The target is the prophage integrase IntS from Enterobacterales, possibly a single domain of it: MALSDVKVRSAKPEAKAYKLTDGEGMVLLVHPNGSKYWRLRYRFGGKEKMLALGKYPEVSLADARARRDEARKLLANGVDPSENKKAVKVEQEQEAITLK

The starting binder is a nanobody, numbered sequentially along its chain: QVQLVESGGGLVQPGGSLRLSCAASGFSFIFAAMGWYRQAPGKQRELVARFIFPSSTNYADSVKGRFTISGDNAKNTVYLQMNSLKPEDTAVYYCNARLVGDDDDDRVYDYWGQGTQVTVSS

Structure prediction before any mutation:
């Protein structure tokens, strides 16, 4: 079942982290400390992975869905969207700094 | 390597305009919270504007109506259009990118540019 703004806003922390499903692989991860994270569950190279799409309420439900759609386009082209974030840490060690 | 490069700062008279740019490399800004902060001499760094792809924006009360933040996905760049500039807008302006870790990593990572000076003076 797709989430609504009300369900997202009213979700309460529990003793253990839990997930609420929106659709097309996206979930809202509710952390025991009250933080709410947007995640995209997907498979790549035979492995299950979760891409971070942002943190609620900074990233709204509508914005998270748009980000999910962009990540799914990358997957459709054979690109692992998580590698951009992991490459971000690796690419910090490579001097790919010049903007042109 | 994550890099944020600010440009467009300078000296401008009160009432003038400037456009700041923040070119991001090493990550796609569509998965980050992008922002502009500023720090005036003797003051703490403060949030000026935030951009959340595809179109969500937030502004500090002191700049609302005068400043506009926007993003260009094709260039992986965010902009800050500053109109009706006042002497109190004088500061170093910093680009910030906030990213959340993937999988079991719930940490928030902040990346900062080197800053660009904006001076509003007659």
């Amino acid at each position: 079942m797709a989430l609504s703004d009300v369900k997202v806003r009213s979700a309460k922390p529990e003793a253990k982290a839990y997930k609420l499903t929106d659709g097309e692989g996206m979930v809202l991860l509710v952390h025991p400390n009250g933080s709410k994270y947007w995640r995209l569950r997907y498979r790549f190279g035979g492995k299950e992975k979760m891409l971070a799409l942002g943190k609620y309420p900074e990233v709204s439900l509508a914005d998270a869905r748009a980000r999910r759609d962009e990540a799914r386009k990358l997957l459709a082209n054979g690109v692992d969207p998580s590698e951009n974030k992991k490459a971000v840490k690796v690419e910090q060690e490579q001097e790919a700094i010049t903007l042109k | 390597q994550v890099q944020l490069v600010e440009s467009g700062g300078g000296l401008v008279q009160p009432g003038g305009s400037l456009r700041l740019s923040c070119a991001a490399s090493g990550f796609s800004f569509i998965f980050a919270a992008m922002g502009w902060y500023r720090q005036a001499p003797g003051k703490q760094r403060e949030l000026v504007a935030r951009f959340i792809f595809p179109s969500s924006t937030n502004y500090a009360d002191s700049v609302k109506g005068r400043f506009t933040i926007s993003g260009d996905n094709a260039k992986n760049t965010v902009y800050l259009q500053m109109n009706s500039l006042k002497p109190e807008d004088t500061a170093v302006y910093y680009c910030n990118a906030r990213l959340v870790g993937d999988d079991d990593d719930d940490r928030v990572y902040d990346y900062w540019g080197q800053g660009t000076q904006v001076t509003v003076s007659s």

All structures and binding outcomes here come from computational prediction, and none has been measured in an experiment.

What happens when the binder's glycine 26, in CDR1, is changed to isoleucine? Predicted affinity is lower than for the starting design, which remains the reference, meaning the best design so far. Gly26 only grazes the target's helical Asn84 and Val88, and with Ile26 the model finds no reliable binding arrangement. Such light contact does not explain the loss.

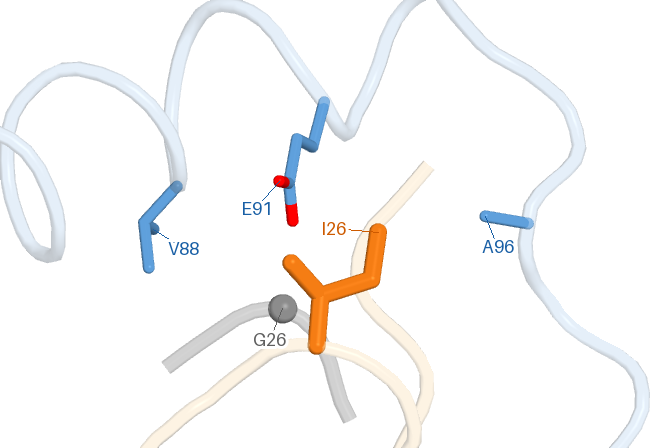
Glycine 26 to isoleucine, overlaid on the reference pose near target Val88 and Glu91, with the old side chain gray, the new one orange and target residues blue. Here and below, any dashes link polar atoms that lie close in one sampled model; the text goes by what most predictions agree on, which may be fewer bonds.

How does glycine 26 to asparagine fare together with serine 56 to tyrosine, in CDR2? Predicted affinity decreases sharply, and the reference stands. The binder's Ser56 had hydrogen-bonded to the target's Asp63, while the variant cannot be placed with confidence. A bulky ring may be unable to reproduce that short-reach bond, but Asn26 could also be responsible.

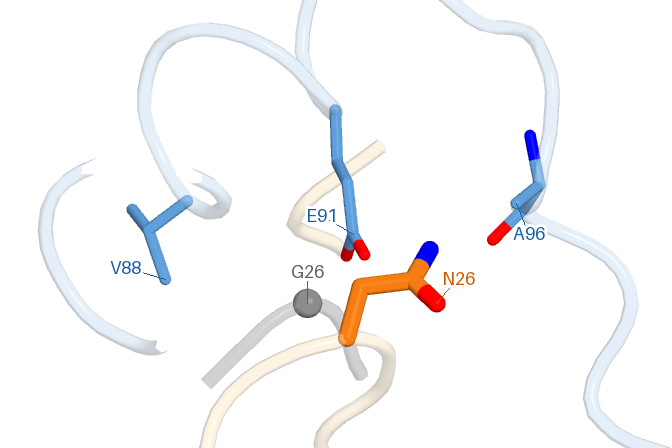
Glycine 26 to asparagine, overlaid on the reference pose near target Val88 and Glu91.

What comes of phenylalanine 31 to tyrosine, in CDR1, with valine 100 to isoleucine, in CDR3? The predicted effect is strongly negative, so neither is kept. In the reference, Phe31 nestles among the target's Leu51, Leu53, Arg67, Ala71, Leu74 and Lys85, and Val100 rests on target Tyr37, Ala52 and Gly54. The variant has no dependable pose. Either site may be too snug for a larger side chain, and a hydroxyl could be costly in the largely nonpolar pocket.

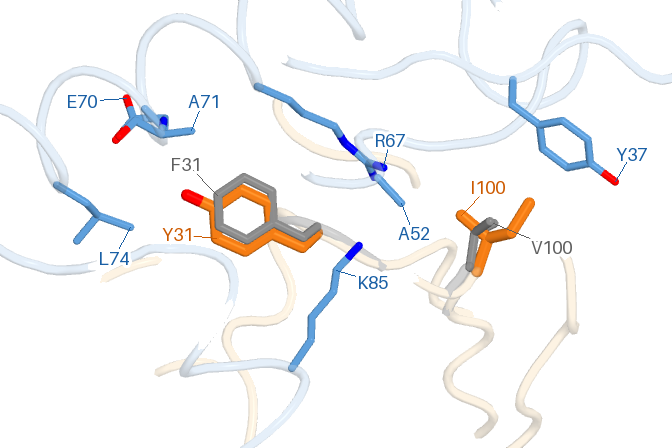
Phenylalanine 31 to tyrosine and valine 100 to isoleucine, overlaid on the reference pose with target Tyr37, Ala52, Ala71 and Leu74.

What does aspartate 106 to leucine do in CDR3? Predicted affinity increases, and this variant becomes the reference. Asp106 formed a salt bridge with the target's Arg39 and a backbone hydrogen bond to its Tyr37. Leu106 instead packs against Leu29 and Tyr37 on the target's strands. Covering this nonpolar patch appears to be worth more than the ion pair, even though the binder's Phe31 stops packing against target Arg67.

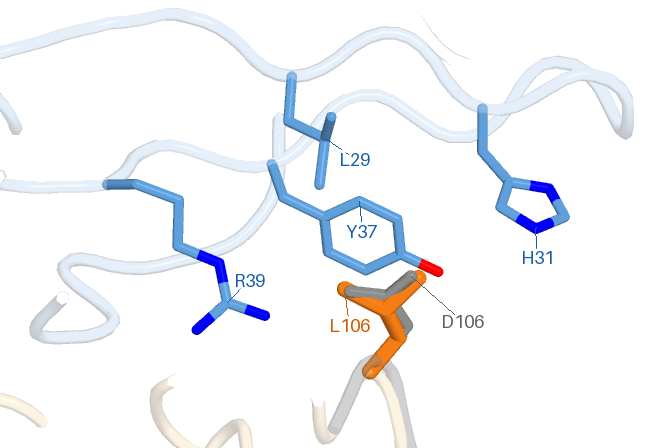
Aspartate 106 to leucine, with target Leu29, Tyr37 and Arg39.

How do tyrosine 109 to phenylalanine and tyrosine 111 to phenylalanine, both in CDR3, affect the design? Predicted affinity is much lower, and both tyrosines stay. Neither had a steady contact with the target, whereas Phe109 and Phe111 touch its Gln92 and Glu91, respectively. Elsewhere, the binder's Phe53 loses a backbone hydrogen bond to target Arg67. That loss may matter, and so may the missing hydroxyls beside a polar helix. Added packing alone evidently does not ensure a better prediction.

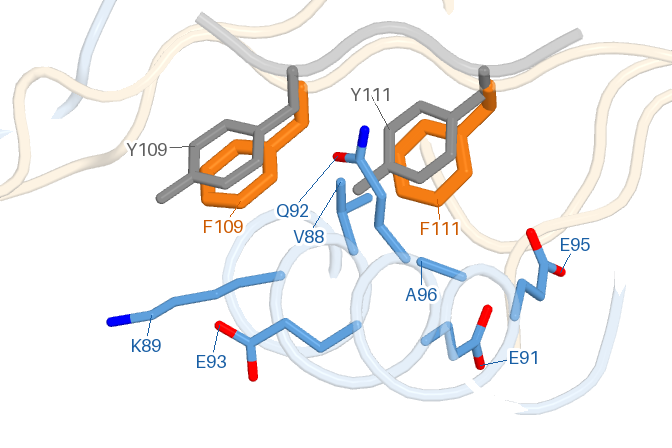
Tyrosine 109 to phenylalanine and tyrosine 111 to phenylalanine, with target Glu91 and Gln92.

What if glycine 26 to isoleucine is paired with phenylalanine 53 to tyrosine, in CDR2? The predicted effect is positive, and both join Leu106 in the reference. Tyr53 keeps the packing on target Glu70 and the backbone bond to target Arg67, and adds a hydrogen bond to Glu70, an acid well suited to a hydroxyl partner. Ile26 packs on the target's Ala87, where glycine offered no side chain. This trial cannot divide the credit, and since Ile26 lowered predicted affinity in the starting design, its value may depend on the rest of the binder.

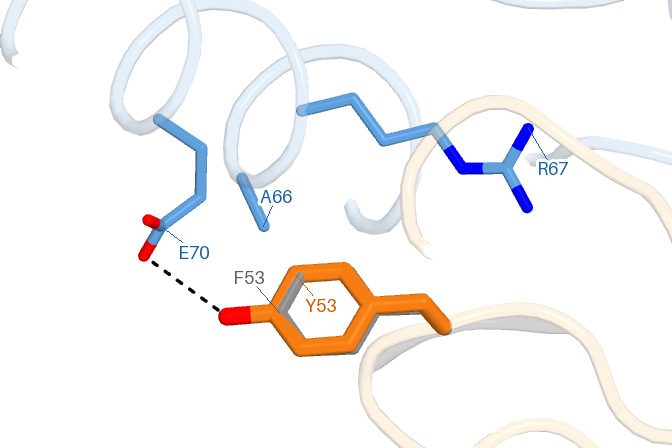
Phenylalanine 53 to tyrosine, with target Ala66, Arg67 and Glu70.

What happens now with leucine 106 to aspartate, which restores the starting residue? Predicted affinity decreases greatly, so Leu106 is retained. The reference's packing on target Leu29 and Tyr37 gives way to an uncertain pose. This single substitution supports the inference that the patch prefers a hydrophobic partner.

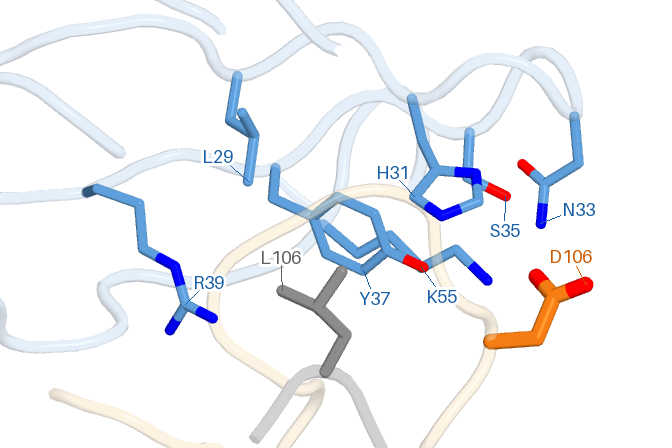
Leucine 106 to aspartate, overlaid on the reference pose with target Leu29, Tyr37 and Arg39.

How does the binder respond to glycine 101 to valine with leucine 106 to glutamine, both in CDR3? Predicted affinity is far lower, and the pair is discarded. Gly101 had bonded through its backbone to the target's Arg39, and Leu106 had covered target Leu29 and Tyr37, but no convincing complex emerges for the variant. Valine may restrict the loop's shape, and glutamine puts a polar group at the nonpolar patch. Either could account for the drop.

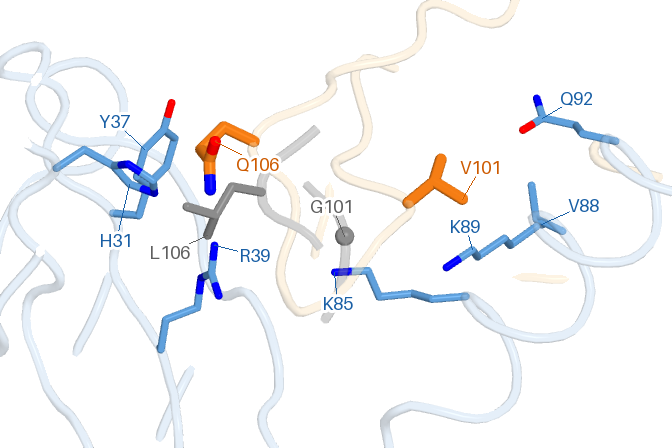
Glycine 101 to valine and leucine 106 to glutamine, with target His31, Tyr37 and Arg39.

What is the effect of phenylalanine 31 to isoleucine in CDR1? The predicted effect is heavily negative, and Phe31 stays. Its ring lies against the target's Leu51, Leu53, Arg67, Ala71 and Leu74, whereas Ile31 leaves the binder's placement unresolved. Isoleucine is hydrophobic too, so the pocket probably needs the reach and flat shape of the ring.

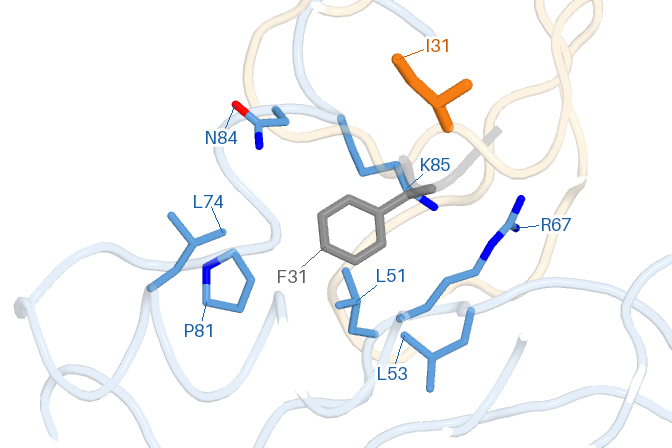
Phenylalanine 31 to isoleucine, overlaid on the reference pose with target Leu51, Leu53, Arg67 and Leu74.

Where do isoleucine 26 to glycine and alanine 32 to proline, both in CDR1, leave the design? Predicted affinity decreases steeply, and the reference is unchanged. Ile26 had packed on target Ala87, and the backbone of Ala32 had hydrogen-bonded to target Arg67. The variant has no trustworthy pose. Proline may distort the backbone that meets Arg67, though its effect cannot be separated from the loss of isoleucine.

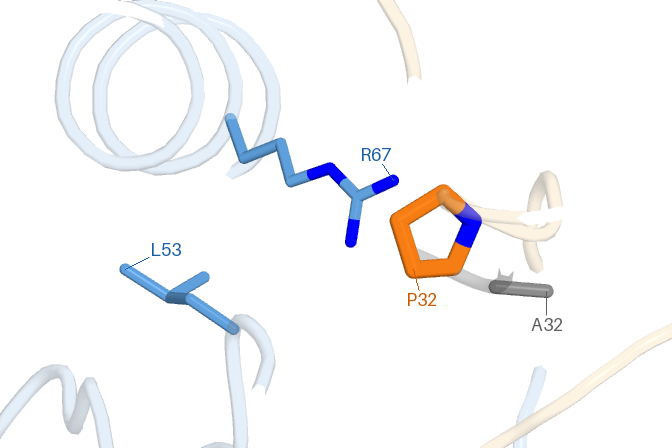
Alanine 32 to proline, overlaid on the reference pose with target Leu53 and Arg67.

What about aspartate 103 to serine, in CDR3? Predicted affinity is much lower, so aspartate is kept. Asp103 bonds through its backbone to the target's Arg39 and Met50, and its side chain also reaches the Met50 backbone. With Ser103 the model cannot settle on a pose. The shorter, neutral side chain may fail to secure the loop against this strand.

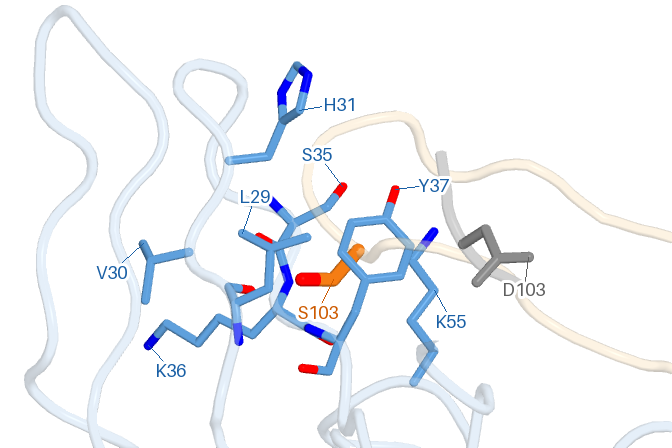
Aspartate 103 to serine, overlaid on the reference pose with target Leu29, His31 and Tyr37.

How does isoleucine 30 to arginine play out in CDR1? Predicted affinity is essentially unchanged, and the reference keeps Ile30. Arg30 preserves the backbone bond to target Arg67 and replaces packing on target Glu70 with a salt bridge. The two interactions may be of similar value, since charges that pair must give up some contact with water.

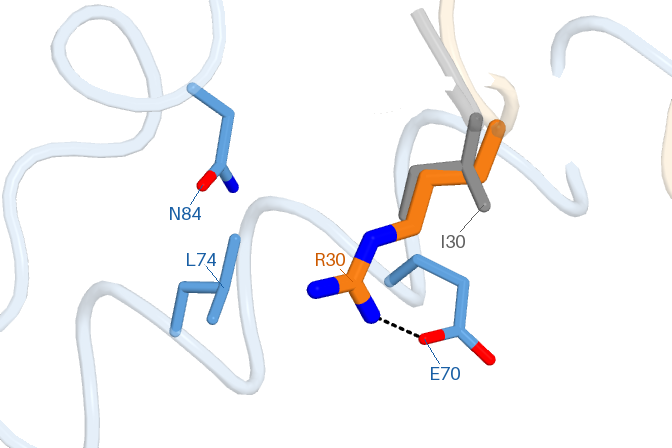
Isoleucine 30 to arginine, with target Glu70, Leu74 and Asn84.

What follows from alanine 32 to serine, also in CDR1? The predicted effect is strongly negative, and Ala32 remains. Its backbone bond to target Arg67 is one that serine could in principle make, yet the variant gives no reliable pose. The contacts do not explain this, although the hydroxyl might disturb the loop's conformation.

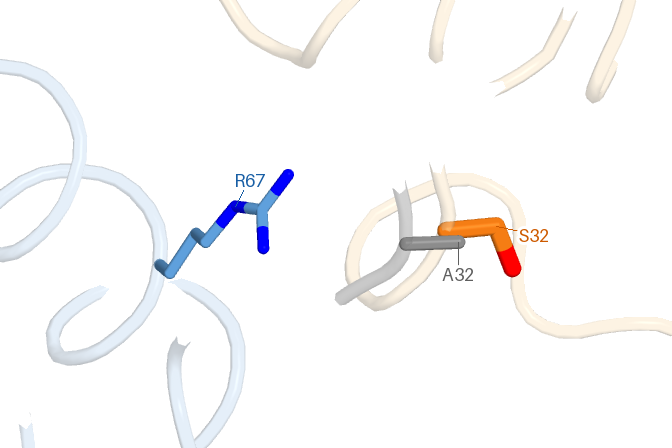
Alanine 32 to serine, with target Arg67.

What do leucine 99 to glutamate and aspartate 103 to glycine do together in CDR3? Predicted affinity decreases by a wide margin, and neither is carried forward. Leu99 packed on the target's Lys85 and Val88, but Glu99 only brushes Lys85, forming no salt bridge. Gly103 loses the bonds to target Met50 and hardly reaches Arg39. CDR2 also loses contacts with target Val59, Asp63 and Arg67, suggesting that one or both substitutions loosen the wider interface.

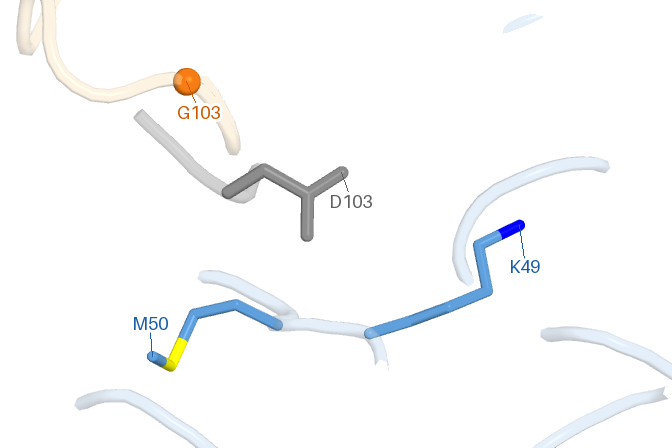
Aspartate 103 to glycine, with target Lys49 and Met50.

What results from tyrosine 53 to histidine, in CDR2, with arginine 98 to histidine, in CDR3? Predicted affinity is higher, making this the new reference. His53 retains the hydrogen bond and packing with target Glu70 and the backbone bond to target Arg67. His98 exchanges a salt bridge with Glu58, in a target loop, for a hydrogen bond. The binder's Gln3 and Ser55 gain hydrogen bonds to target Glu95 and Asp63, respectively, and its Phe31 backbone gains one to Arg67. The smaller side chains may let the binder seat better, but neither can be credited alone.

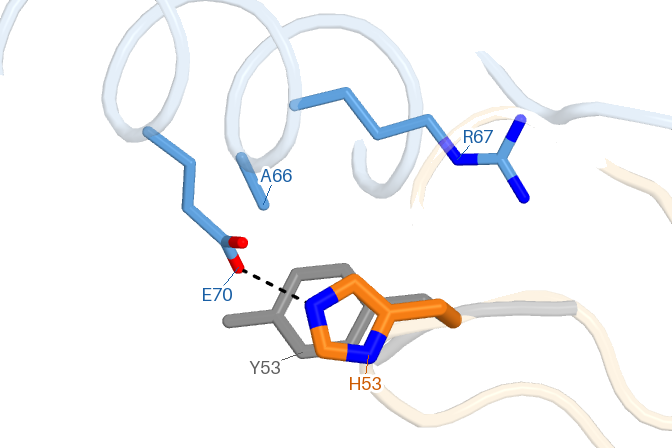
Tyrosine 53 to histidine, with target Ala66, Arg67 and Glu70.

How does valine 100 to proline fare in CDR3? The predicted effect is negative, and valine stays. Pro100 still packs on the target's Ala52 and Gly54 and bonds through its backbone to target Lys85, but it no longer touches Tyr37. The bond from binder Gln3 to target Glu95 also disappears. Valine's branched shape seems to fit this strand surface better.

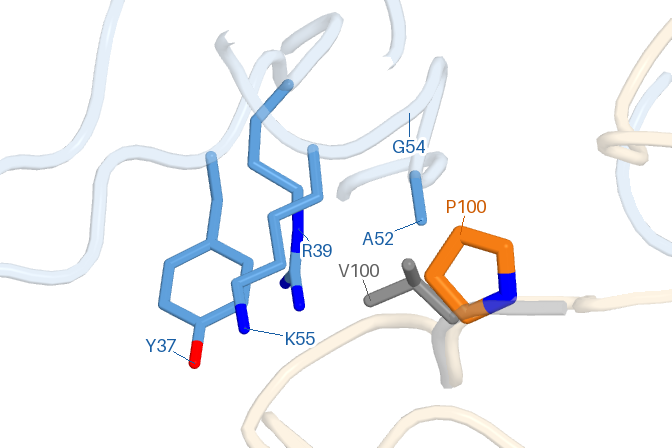
Valine 100 to proline, with target Tyr37, Ala52 and Gly54.

What happens with histidine 53 to phenylalanine in CDR2? Predicted affinity decreases, so His53 is retained. Phe53 keeps the backbone bond to target Arg67 and the packing on Glu70, but its ring cannot hydrogen-bond to that acid. More distant contacts with target Val88, Gln92 and Glu95 are lost too. This suggests that a ring bearing a hydrogen-bond donor suits the position.

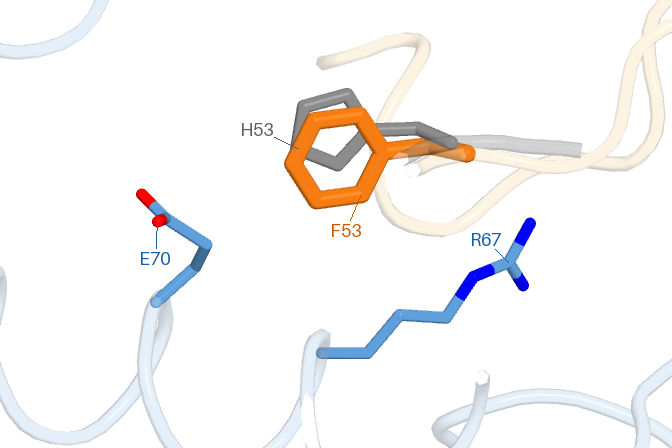
Histidine 53 to phenylalanine, with target Arg67 and Glu70.

What does phenylalanine 27 to glutamate bring to CDR1? Predicted affinity is far lower, and the reference holds. Phe27 packs on the target's Val88, while the Glu27 variant cannot be positioned reliably. A carboxylate is probably a poor partner for valine, and the ring may also support the loop itself.

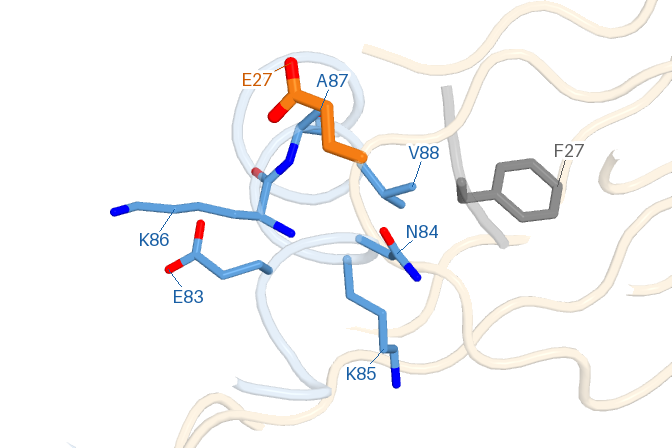
Phenylalanine 27 to glutamate, overlaid on the reference pose with target Asn84, Ala87 and Val88.

And what of leucine 99 to tryptophan with aspartate 103 to asparagine, both in CDR3? The predicted effect is severely negative, and both are dropped. Leu99 had rested on target Lys85 and Asp103 had bonded to target Arg39 and Met50, but the variant yields no credible pose. Tryptophan may be too bulky, or the charge at position 103 may matter in this basic region.

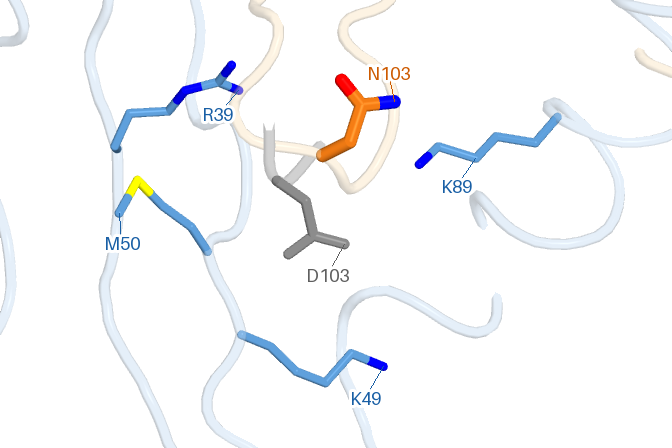
Aspartate 103 to asparagine, overlaid on the reference pose with target Arg39, Lys49 and Met50.

The best design overall carries glycine 26 to isoleucine, phenylalanine 53 to histidine, arginine 98 to histidine and aspartate 106 to leucine. Its interface is confidently modelled, and its predicted affinity is much higher than at the start: QVQLVESGGGLVQPGGSLRLSCAASIFSFIFAAMGWYRQAPGKQRELVARFIHPSSTNYADSVKGRFTISGDNAKNTVYLQMNSLKPEDTAVYYCNAHLVGDDDDLRVYDYWGQGTQVTVSS

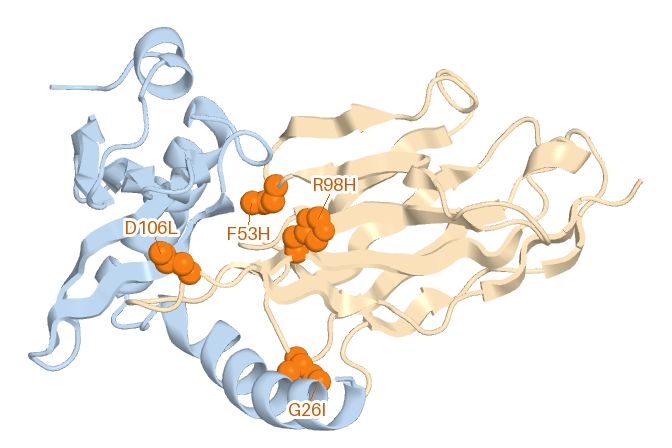
The whole final complex, with the target pale blue, the binder pale orange and the side chains that differ from the start as orange spheres.

So what does this target want from a binder? The predictions favor well-fitted nonpolar side chains on its nonpolar patches: Phe31 in the pocket formed by target Leu51, Leu53 and Ala71, Leu106 on target Leu29 and Tyr37, Val100 on target Tyr37, Ala52 and Gly54, and Phe27 on target Val88. At the acidic sites they favor hydrogen-bond donors, most clearly at binder position 53, facing target Glu70. The best design also sets Ser55 and Ser56 against target Asp63, and Arg50 and His98 against target Glu58, though His98, like Ile26, improved the prediction only as part of a pair.

The predictions also favor keeping Ala32, whose backbone meets target Arg67, and Asp103, which ties CDR3 to target Arg39 and Met50. They count against polar or charged replacements on the nonpolar patches, against losing the ring at position 31, and against removing the hydroxyls of Tyr109 and Tyr111 together. Salt bridges earn no automatic advantage: adding one at binder position 30 changes little, and trading the one at position 106 for hydrophobic packing increases predicted affinity.